The surface covered by the binder is a mixed face of its target, Large ribosomal subunit protein uL13. Helices supply most of it, with a short strand and several loops at the margins. Leucines, alanines and a methionine form greasy patches, while lysines and an arginine surround them with positive charge. The binder is a 72-residue minibinder that meets this face with two helices. Nothing here was measured in a laboratory: structures and effects alike were computed, each effect being read from how a structure prediction model scored the interface.

Target sequence: MRTYSPKPGDVTRQWHVIDAQDVVLGRLATTAASILRGKHKPIYAPHVDTGDFVIIINADKVHLSGNKRTQKMAYRHSGYPGGLRSVRYDELLDKNPEKAVEKAIKGMLPKNSLGRQMLSKLKVYKGDQHPHGAQQPQPFEITQVAQ

Starting binder sequence: DEEREKRIDDDLMDDLYDARDAYDEKVHNAYEDMIRNGGSERAFERQVERYEEQTDERITDIFIEYIRRLNQ

This is the structural model for those sequences.
């Protein structure tokens, strides 16, 4: 039992790229947090961060879900222009999309030093470019996106 | 200005942590029910998907309020 226990430096981490364009913010946040926490791996050690690095691109193009409530309002107000199923972040606020996405993901992580370590593996970018090519990040596809 | 923005950010984070806790508790309870009652993984996954949709809506409301406060 105490012969070997994973140490922080013994964990091999992968890099993932998630394109936030057309993705609902809540789904993006829970998916990214799951990867950062290592939930997608078999057995993790609860005292060790076993998660991976996550790169988010197109953070300003992420969608906020309003489908259920917006549809009801459009239904009641005939002639209302646009029963919006979702709205992009950049249509609501023209600044700080990287911080907004980061905050949404941070909210899904533990509120302790391990969670801060997990958050340090998150890299969020406005636009479609990032500087981490040397890490050979692999695309991660979120299977349900806003349409 | 900076002090007001910090309070708005702190309120956002409090609300997000509450949403996380509610989601995690629901998923945990659903998982335990599956194990104890011999439920199917498919039924569990559908239930988790419902909780994710609820959490997406809750996050949307939280961020709409956050954006509204930033624009005031």
């Amino acid at each position: 039992m105490r012969t070997y226990s994973p140490k922080p430096g013994d964990v091999t981490r992968q890099w993932h790229v998630i394109d936030a364009q057309d993705v609902v913010l809540g789904r993006l946040a829970t998916t990214a947090a799951s990867i950062l926490r290592g939930k997608h791996k078999p057995i993790y050690a609860p005292h060790v961060d076993t998660g991976d690095f996550v790169i988010i691109i197109n953070a300003d193009k992420v969608h906020l879900s309003g489908n259920k409530r917006t549809q009801k309002m459009a239904y009641r107000h005939s002639g209302y222009p646009g029963g919006l199923r979702s709205v992009r972040y950049d249509e609501l606020l023209d600044k700080n999309p990287e911080k907004a996405v980061e905050k949404a993901i941070k909210g899904m992580l533990p509120k302790n030093s391990l969670g801060r370590q997990m958050l340090s593996k998150l890299k969020v970018y406005k636009g479609d470019q990032h500087p981490h090519g040397a890490q050979q990040p692999q695309p991660f596809e979120i299977t349900q996106v806003a349409q | 200005d900076e002090e007001r923005e910090k309070r708005i950010d702190d309120d956002l984070m409090d609300d997000l942590y509450d949403a996380r806790d509610a989601y995690d508790e629901k998923v945990h309870n659903a998982y335990e029910d599956m194990i104890r009652n011999g439920g199917s993984e498919r039924a569990f996954e559908r239930q988790v998907e419902r909780y994710e949709e609820q959490t997406d809506e809750r996050i949307t409301d939280i961020f709409i309020e956050y954006i509204r406060r930033l624009n005031q």

In the starting model, helix 1 of the binder ran along the target's lysine-rich helix. Binder Asp9 formed a salt bridge with target Lys103, Met13 lay against Lys103 and Lys106, and Tyr17 covered Gly107 and Lys111. Helix 2 supplied Phe63 and Ile67 to the greasy patches, and Glu52 paired with target Arg27. Each candidate below was compared with the best design so far, beginning with this one.

## Candidate 1: phenylalanine 63 to leucine

Against the starting design, phenylalanine 63 to leucine likely lost on binding, and by a wide margin. Phe63, on helix 2, had filled a greasy patch formed by target Leu25, Ala100 and Ala104. With Leu63, the model no longer settled on a dependable placement of the two proteins. Leucine is also greasy but smaller and not aromatic, so it may have filled the patch poorly. The starting design remained the best so far.

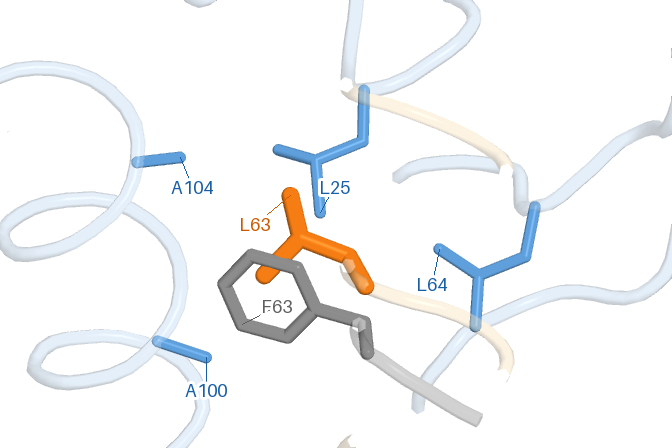
Close-up of phenylalanine 63 to leucine, with the old side chain in gray, the new one in orange and target residues Leu25, Leu64, Ala100 and Ala104 in blue. Throughout, dashed lines are the polar contacts of just the one model drawn; some don't hold up in repeat predictions, and the text doesn't count them.

## Candidate 2: leucine 12 to asparagine

According to the prediction, leucine 12 to asparagine made the binder plainly worse at holding the target. Leu12, on helix 1, had rested against target Lys103. Asn12 kept that contact and added a hydrogen bond to the same lysine. The pose shifted, bringing Leu16 against Lys103 and pairing Asp24 with target Arg37, but Phe63 lost its contact with Ala100. Replacing a greasy side chain with a polar one may have cost more than the new polar contacts returned. The change was not kept.

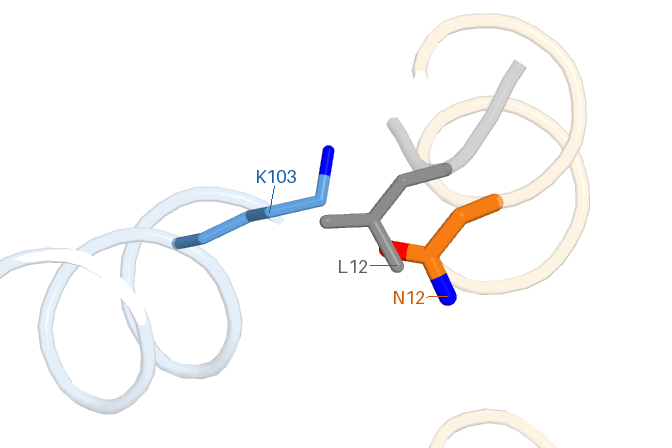
Close-up of leucine 12 to asparagine beside target Lys103.

## Candidate 3: leucine 16 to tryptophan

Carrying leucine 16 to tryptophan, the binder was probably a far weaker one than the best design so far. Leu16 sits on helix 1, where it had only grazed target Lys103, Ala104, Gly107 and Met108. With Trp16, no trustworthy arrangement of the complex emerged. Tryptophan is much larger than leucine, and the space here may not have accommodated it. The starting design stayed in place.

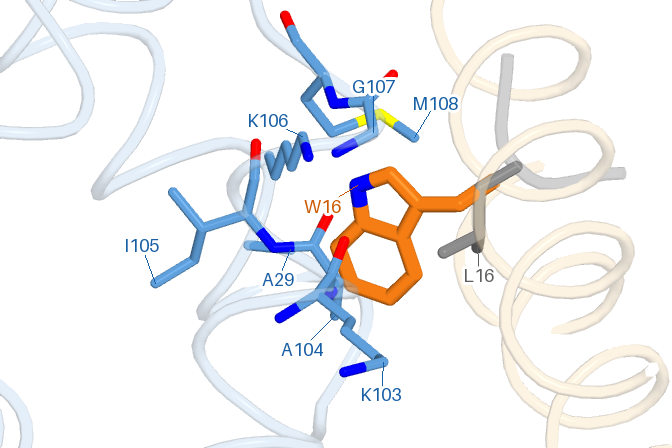
Close-up of leucine 16 to tryptophan, with the variant laid onto the earlier design's pose near target Ala29, Lys103, Ala104, Ile105, Lys106, Gly107 and Met108.

## Candidate 4: arginine 20 to alanine

With arginine 20 to alanine, the binder was predicted to hold the target much less firmly. Arg20, on helix 1, had lain against target Met108, and its side chain had hydrogen-bonded to the backbone of Leu109. Alanine is short and cannot make a side-chain hydrogen bond, which may explain why the model lost confidence in the whole complex. Arg20 was retained.

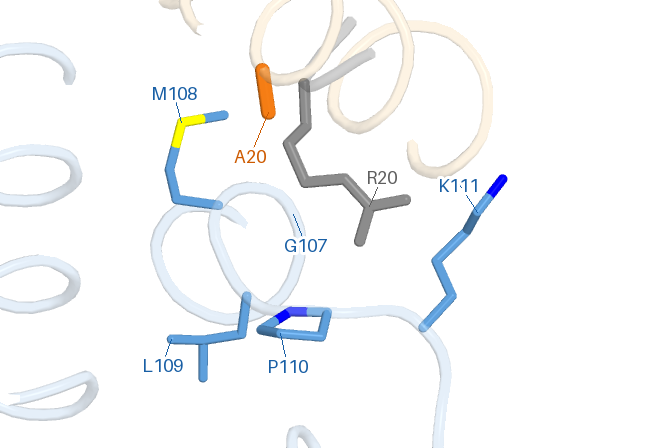
Close-up of arginine 20 to alanine near target Gly107, Met108, Leu109, Pro110 and Lys111.

## Candidate 5: arginine 20 to isoleucine

Arginine 20 to isoleucine could be thought of as a severe downgrade to predicted binding. The starting contacts were again those of Arg20 with target Met108 and the Leu109 backbone. Isoleucine offers more greasy surface than alanine, yet the model still gave no dependable placement. Like alanine, it lacks a polar group to replace arginine's hydrogen bond, a plausible reason for the loss. The best design so far did not change.

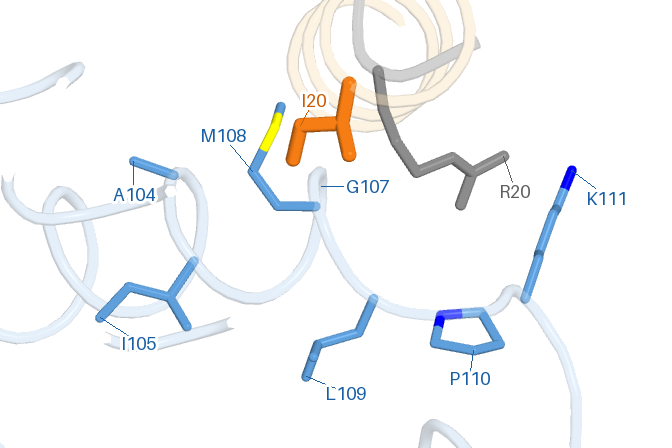
Close-up of arginine 20 to isoleucine, with the variant laid onto the earlier design's pose near target Ala104, Ile105, Gly107, Met108, Leu109, Pro110 and Lys111.

## Candidate 6: arginine 20 to phenylalanine

Relative to the best design so far, arginine 20 to phenylalanine seemed, in the model, to strongly disfavor complex formation with the target. An aromatic ring might have been expected to suit Met108, but the complex was not confidently placed. Phenylalanine has size without arginine's charge or hydrogen-bonding ability, so bulk alone was probably not enough. This change, too, was set aside.

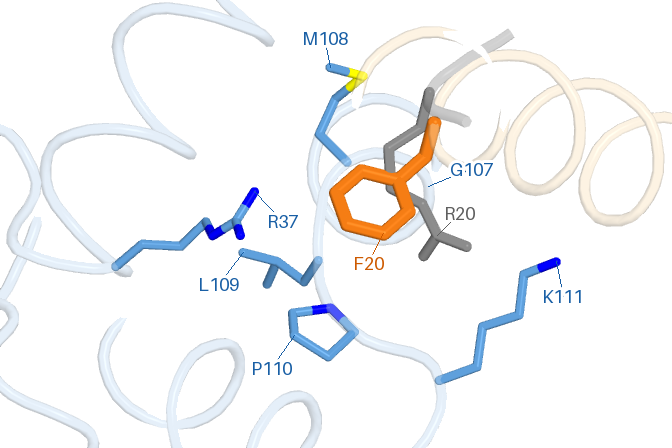
Close-up of arginine 20 to phenylalanine near target Arg37, Gly107, Met108, Leu109, Pro110 and Lys111.

## Candidate 7: arginine 20 to leucine

Against the best design so far, arginine 20 to leucine likely lost on binding, again heavily. Leucine is flexible and greasy, and could in principle lie against Met108. It cannot replace the hydrogen bond to the Leu109 backbone, however, and that may be why the model found no reliable complex. The starting design was still the one to improve on.

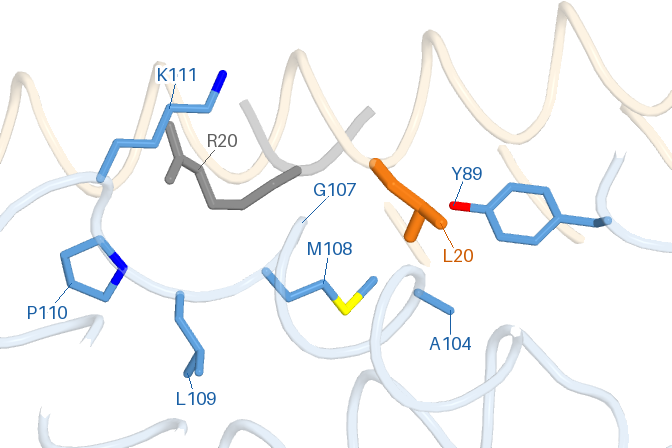
Close-up of arginine 20 to leucine near target Tyr89, Ala104, Gly107, Met108, Leu109, Pro110 and Lys111.

## Candidate 8: arginine 20 to tryptophan

According to the prediction, arginine 20 to tryptophan made the binder far worse at holding the target. The contacts with Met108 and the Leu109 backbone could no longer be assigned, because the model was unsure of the complex as a whole. Tryptophan is bulky and lacks arginine's positive charge, so it may have been a poor substitute on both counts. Arg20 stayed.

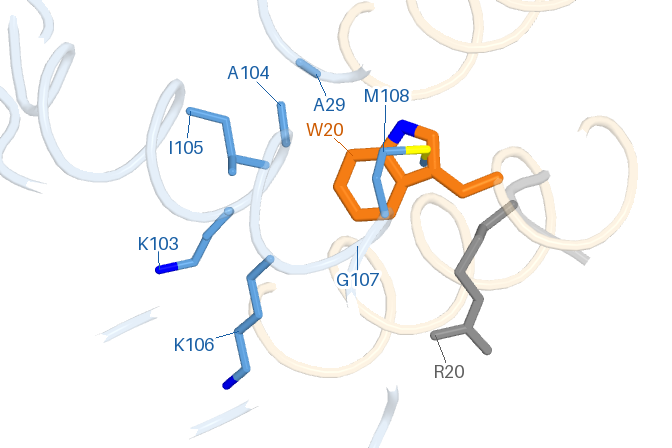
Close-up of arginine 20 to tryptophan, with the variant laid onto the earlier design's pose near target Ala29, Lys103, Ala104, Ile105, Lys106, Gly107 and Met108.

## Candidate 9: leucine 16 to alanine

Carrying leucine 16 to alanine, the binder was probably much weaker than the best design so far. This change went the opposite way from tryptophan, trimming the side chain on helix 1 instead of enlarging it. The model again failed to place the complex with confidence. Leu16's light contacts hardly account for so large an effect, though a mid-sized greasy side chain may be what fits here. Leu16 was kept.

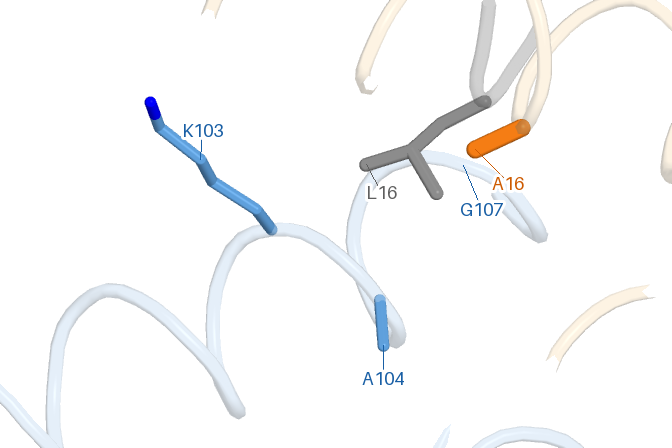
Close-up of leucine 16 to alanine near target Lys103, Ala104 and Gly107.

## Candidate 10: glutamate 52 to arginine

With glutamate 52 to arginine, the binder was predicted to hold the target more firmly, a plain gain. Glu52, on helix 2, had formed a salt bridge with target Arg27. Arg52 put a like charge near Arg27 but hydrogen-bonded to target Thr30 and Thr31. The pose also shifted: Glu49 took up a salt bridge with Arg27, Asp56 hydrogen-bonded to Thr30, and Leu16 settled against Met108. These new polar contacts may have outweighed the lost pairing. Arg52 was carried forward.

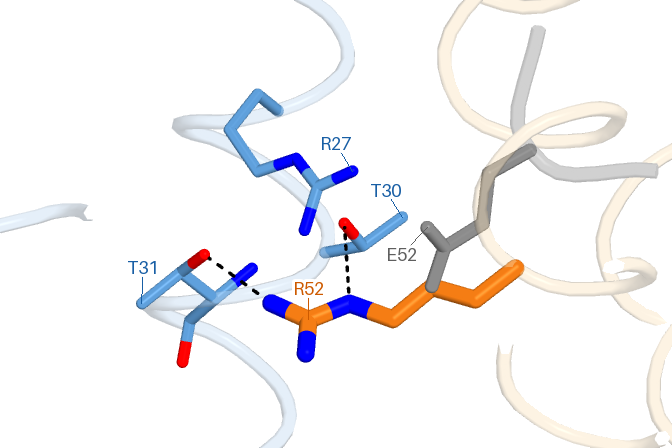
Close-up of glutamate 52 to arginine near target Arg27, Thr30 and Thr31.

## Candidate 11: aspartate 56 to leucine

Aspartate 56 to leucine, made on the design with Arg52, could be thought of as a clear downgrade to predicted binding. Asp56, one turn further along helix 2, had paired with target Arg27 and hydrogen-bonded to Thr30. Leu56 still touched Gly26 and Arg27 but could make neither polar contact. Arg52 also lost its hydrogen bond to Thr30, while Glu53 gained a salt bridge with Arg27. A greasy side chain probably suits this polar spot poorly. Asp56 was retained.

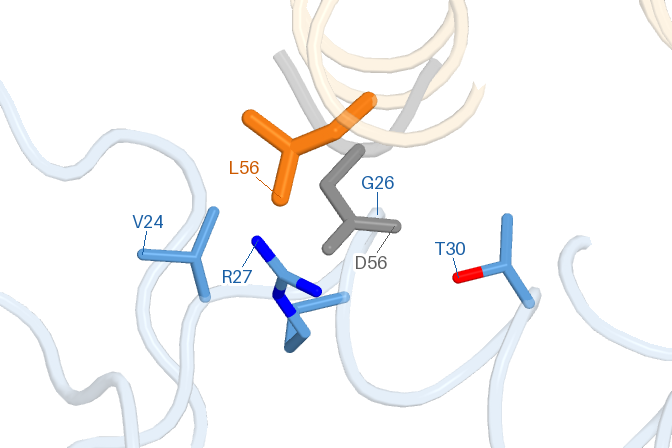
Close-up of aspartate 56 to leucine near target Val24, Gly26, Arg27 and Thr30.

## Candidate 12: leucine 16 to glutamate

Relative to the best design so far, leucine 16 to glutamate seemed, in the model, to disfavor complex formation very strongly. Since the arrival of Arg52, Leu16 had rested more fully against target Gly107 and Met108. With Glu16, the complex had no dependable placement. A charged side chain is a poor partner for methionine, and the lysines nearby evidently did not make up for that in the model. Leu16 remained.

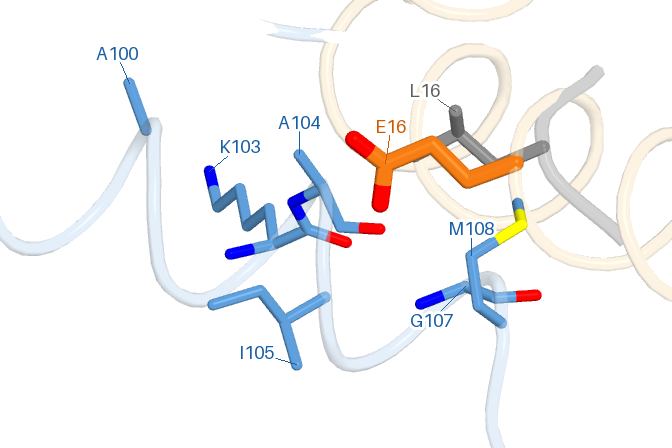
Close-up of leucine 16 to glutamate, with the variant laid onto the earlier design's pose near target Ala100, Lys103, Ala104, Ile105, Gly107 and Met108.

## Candidate 13: aspartate 56 to glutamate

Against the best design so far, aspartate 56 to glutamate likely won on binding, by a plain margin. Glutamate keeps the negative charge and is slightly longer. Glu56 made the same contacts as Asp56: it touched target Gly26, Arg27 and Thr30, paired with Arg27 and hydrogen-bonded to Thr30. The contacts therefore do not explain the gain, although the extra length may have let them form more comfortably. Glu56 joined Arg52 in the best design so far.

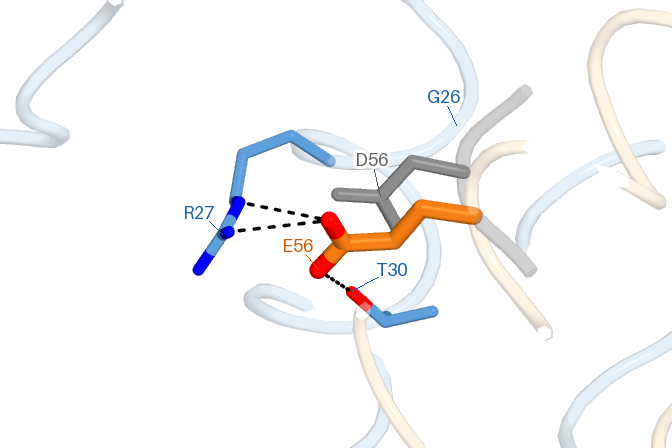
Close-up of aspartate 56 to glutamate near target Gly26, Arg27 and Thr30.

## Candidate 14: threonine 60 to aspartate

According to the prediction, threonine 60 to aspartate made the binder plainly better at holding the target. Thr60, on helix 2, had lain against target Leu64 and Ser65. Asp60 kept the contact with Ser65, gave up the one with Leu64, and hydrogen-bonded through its side chain to the backbone of Gly26. That new bond may have been worth more than the small greasy contact it replaced. Asp60 was carried forward with Arg52 and Glu56.

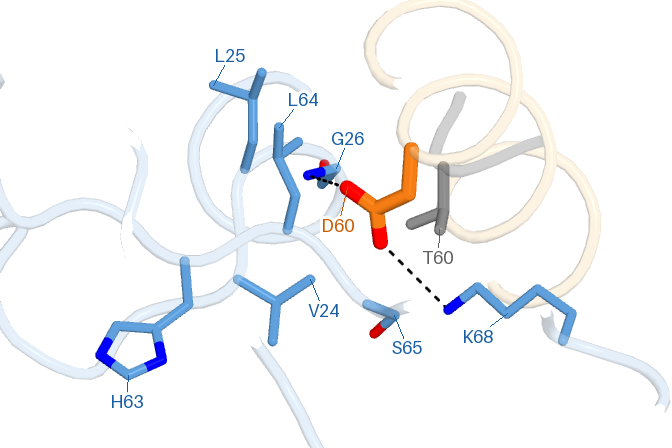
Close-up of threonine 60 to aspartate near target Val24, Leu25, Gly26, His63, Leu64, Ser65 and Lys68.

## Candidate 15: arginine 20 to serine

Carrying arginine 20 to serine, the binder was probably no different from the best design so far. Ser20 still touched target Met108 but lost the hydrogen bond to the Leu109 backbone, while binder Asp61 gained one to the backbone of Asn67. Earlier replacements of Arg20 were made before the three helix 2 changes. Serine's small polar side chain may be better tolerated, or the improved design may be more forgiving; the comparison cannot separate the two. Arg20 was kept.

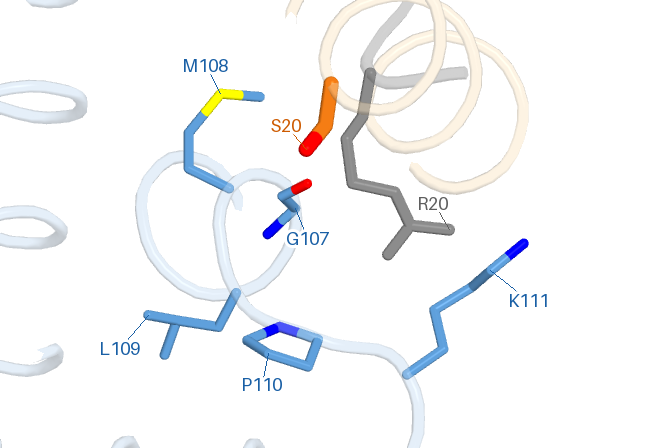
Close-up of arginine 20 to serine near target Gly107, Met108, Leu109, Pro110 and Lys111.

## Candidate 16: leucine 70 to methionine

With leucine 70 to methionine, the binder was predicted to hold the target just as firmly. Leu70, near the end of helix 2, had only grazed target Leu93, whereas Met70 lay properly against it. Both side chains are greasy and similar in size, so the swap may simply have been too mild to matter. The best design so far kept Leu70.

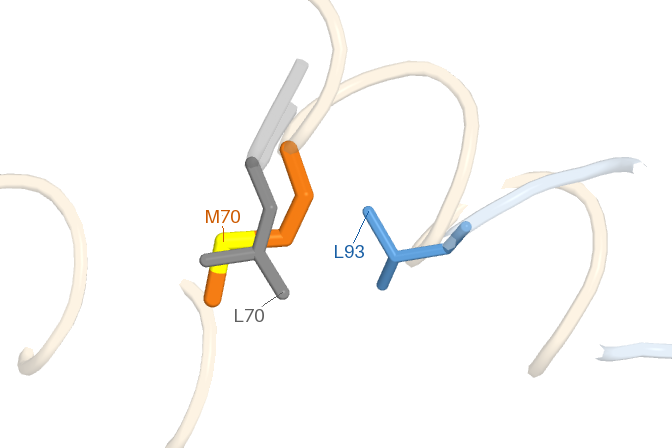
Close-up of leucine 70 to methionine beside target Leu93.

## Candidate 17: glutamate 56 to arginine

Glutamate 56 to arginine could be thought of as a neutral change for predicted binding, even though it reversed the charge. Arg56 lost the salt bridge and placed a like charge near target Arg27, but it still touched Gly26, Arg27 and Thr30 and kept a hydrogen bond to Thr30. Binder Glu53 took over the pairing with Arg27, which may have balanced the loss. Glu56 was retained.

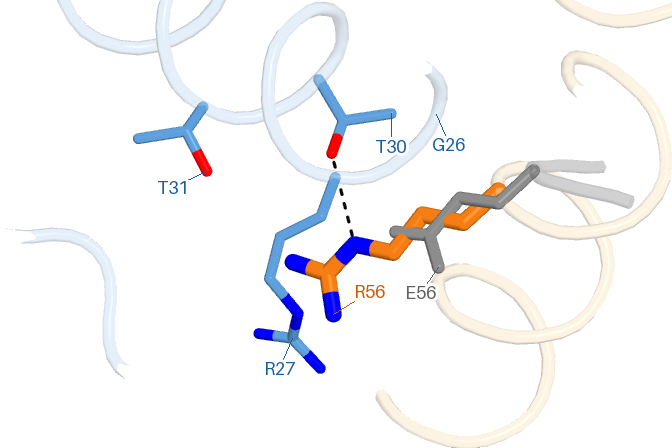
Close-up of glutamate 56 to arginine near target Gly26, Arg27, Thr30 and Thr31.

## Candidate 18: glutamate 57 to lysine

Relative to the best design so far, glutamate 57 to lysine seemed to leave predicted complex formation unaffected. Glu57, on helix 2, had rested against target Lys68. Lys57 made no lasting contact, as might be expected of two like charges. Binder Asp61 meanwhile gained hydrogen bonds to target Asn67, which may have offset the loss. Glu57 stayed.

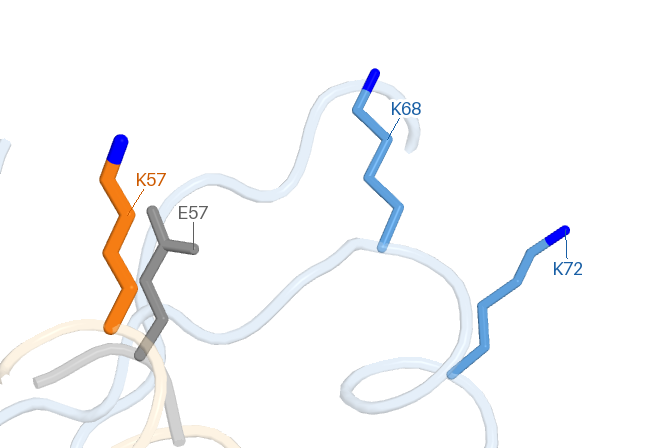
Close-up of glutamate 57 to lysine near target Lys68 and Lys72.

## Candidate 19: asparagine 71 to leucine

Against the best design so far, asparagine 71 to leucine likely tied on binding. Asn71, close to the end of the chain, had hydrogen-bonded through its side chain to the backbone of target Leu92. Leu71 only skimmed Leu92 and Leu93, and the salt bridge between binder Glu5 and target Lys95 disappeared as well. These losses would suggest a weaker complex, so the contacts do not explain the tie. Asn71 was kept.

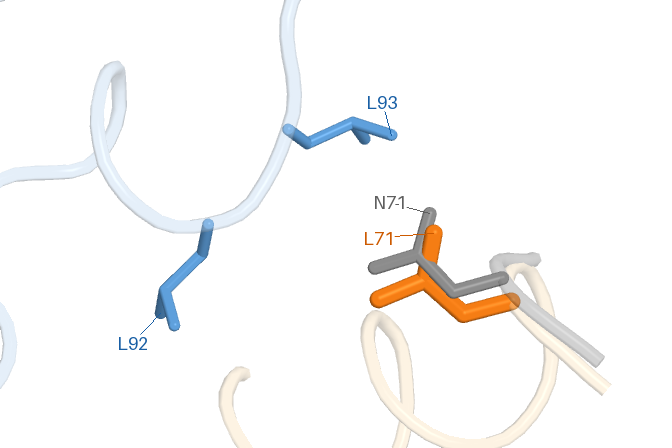
Close-up of asparagine 71 to leucine near target Leu92 and Leu93.

## The final design and what this target wants

The overall best was the design carrying arginine 52, glutamate 56 and aspartate 60, which was predicted to bind far better than the starting design.

Final binder sequence: DEEREKRIDDDLMDDLYDARDAYDEKVHNAYEDMIRNGGSERAFERQVERYREQTEERIDDIFIEYIRRLNQ

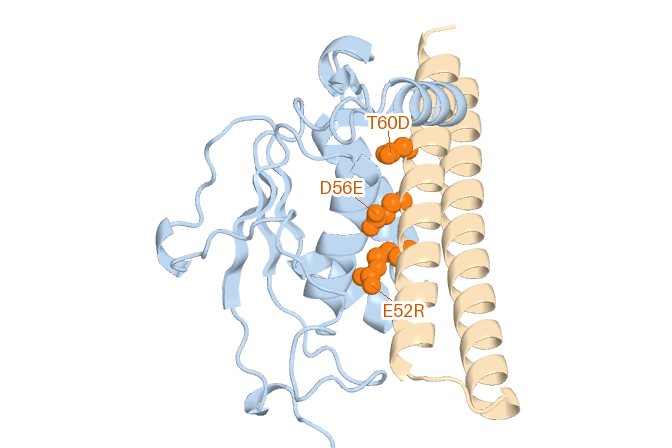
The whole final complex, with the target in pale blue, the binder in pale orange and the side chains that differ from the start shown as orange spheres.

The predictions favored greasy side chains of the right size at the center of the interface. Position 63 wanted phenylalanine against target Leu25, Leu64, Ala100 and Ala104; leucine, the only alternative tried, fared far worse. Position 16 wanted leucine beside Gly107 and Met108, since tryptophan, alanine and glutamate all failed badly. At position 12, leucine was preferred to asparagine.

Around target Arg27 and Thr30, the predictions favored polar side chains with some reach. At position 56, glutamate surpassed aspartate, arginine matched glutamate, and leucine did worse than aspartate, so a negative charge there appears helpful but not essential. Arginine at 52 improved on glutamate, but the pose moved with it, and Arg52 is not among the main contacts of the final model. Its benefit may therefore be indirect. Aspartate at 60 gained a bond to the Gly26 backbone.

Arginine is the safer choice at position 20, where it reaches Met108 and the Leu109 backbone. Alanine and large greasy replacements should be avoided there; serine tied, but only in the improved design. Positions 57, 70 and 71 tolerated the single change tried at each.

Asp9, Met13, Tyr17, Ile59, Ile64 and Ile67 also touch the target in the final model. They were never varied, so their importance is suggested by contacts alone. Asp9 does illustrate a sensible match for this surface: an acidic side chain facing a target lysine.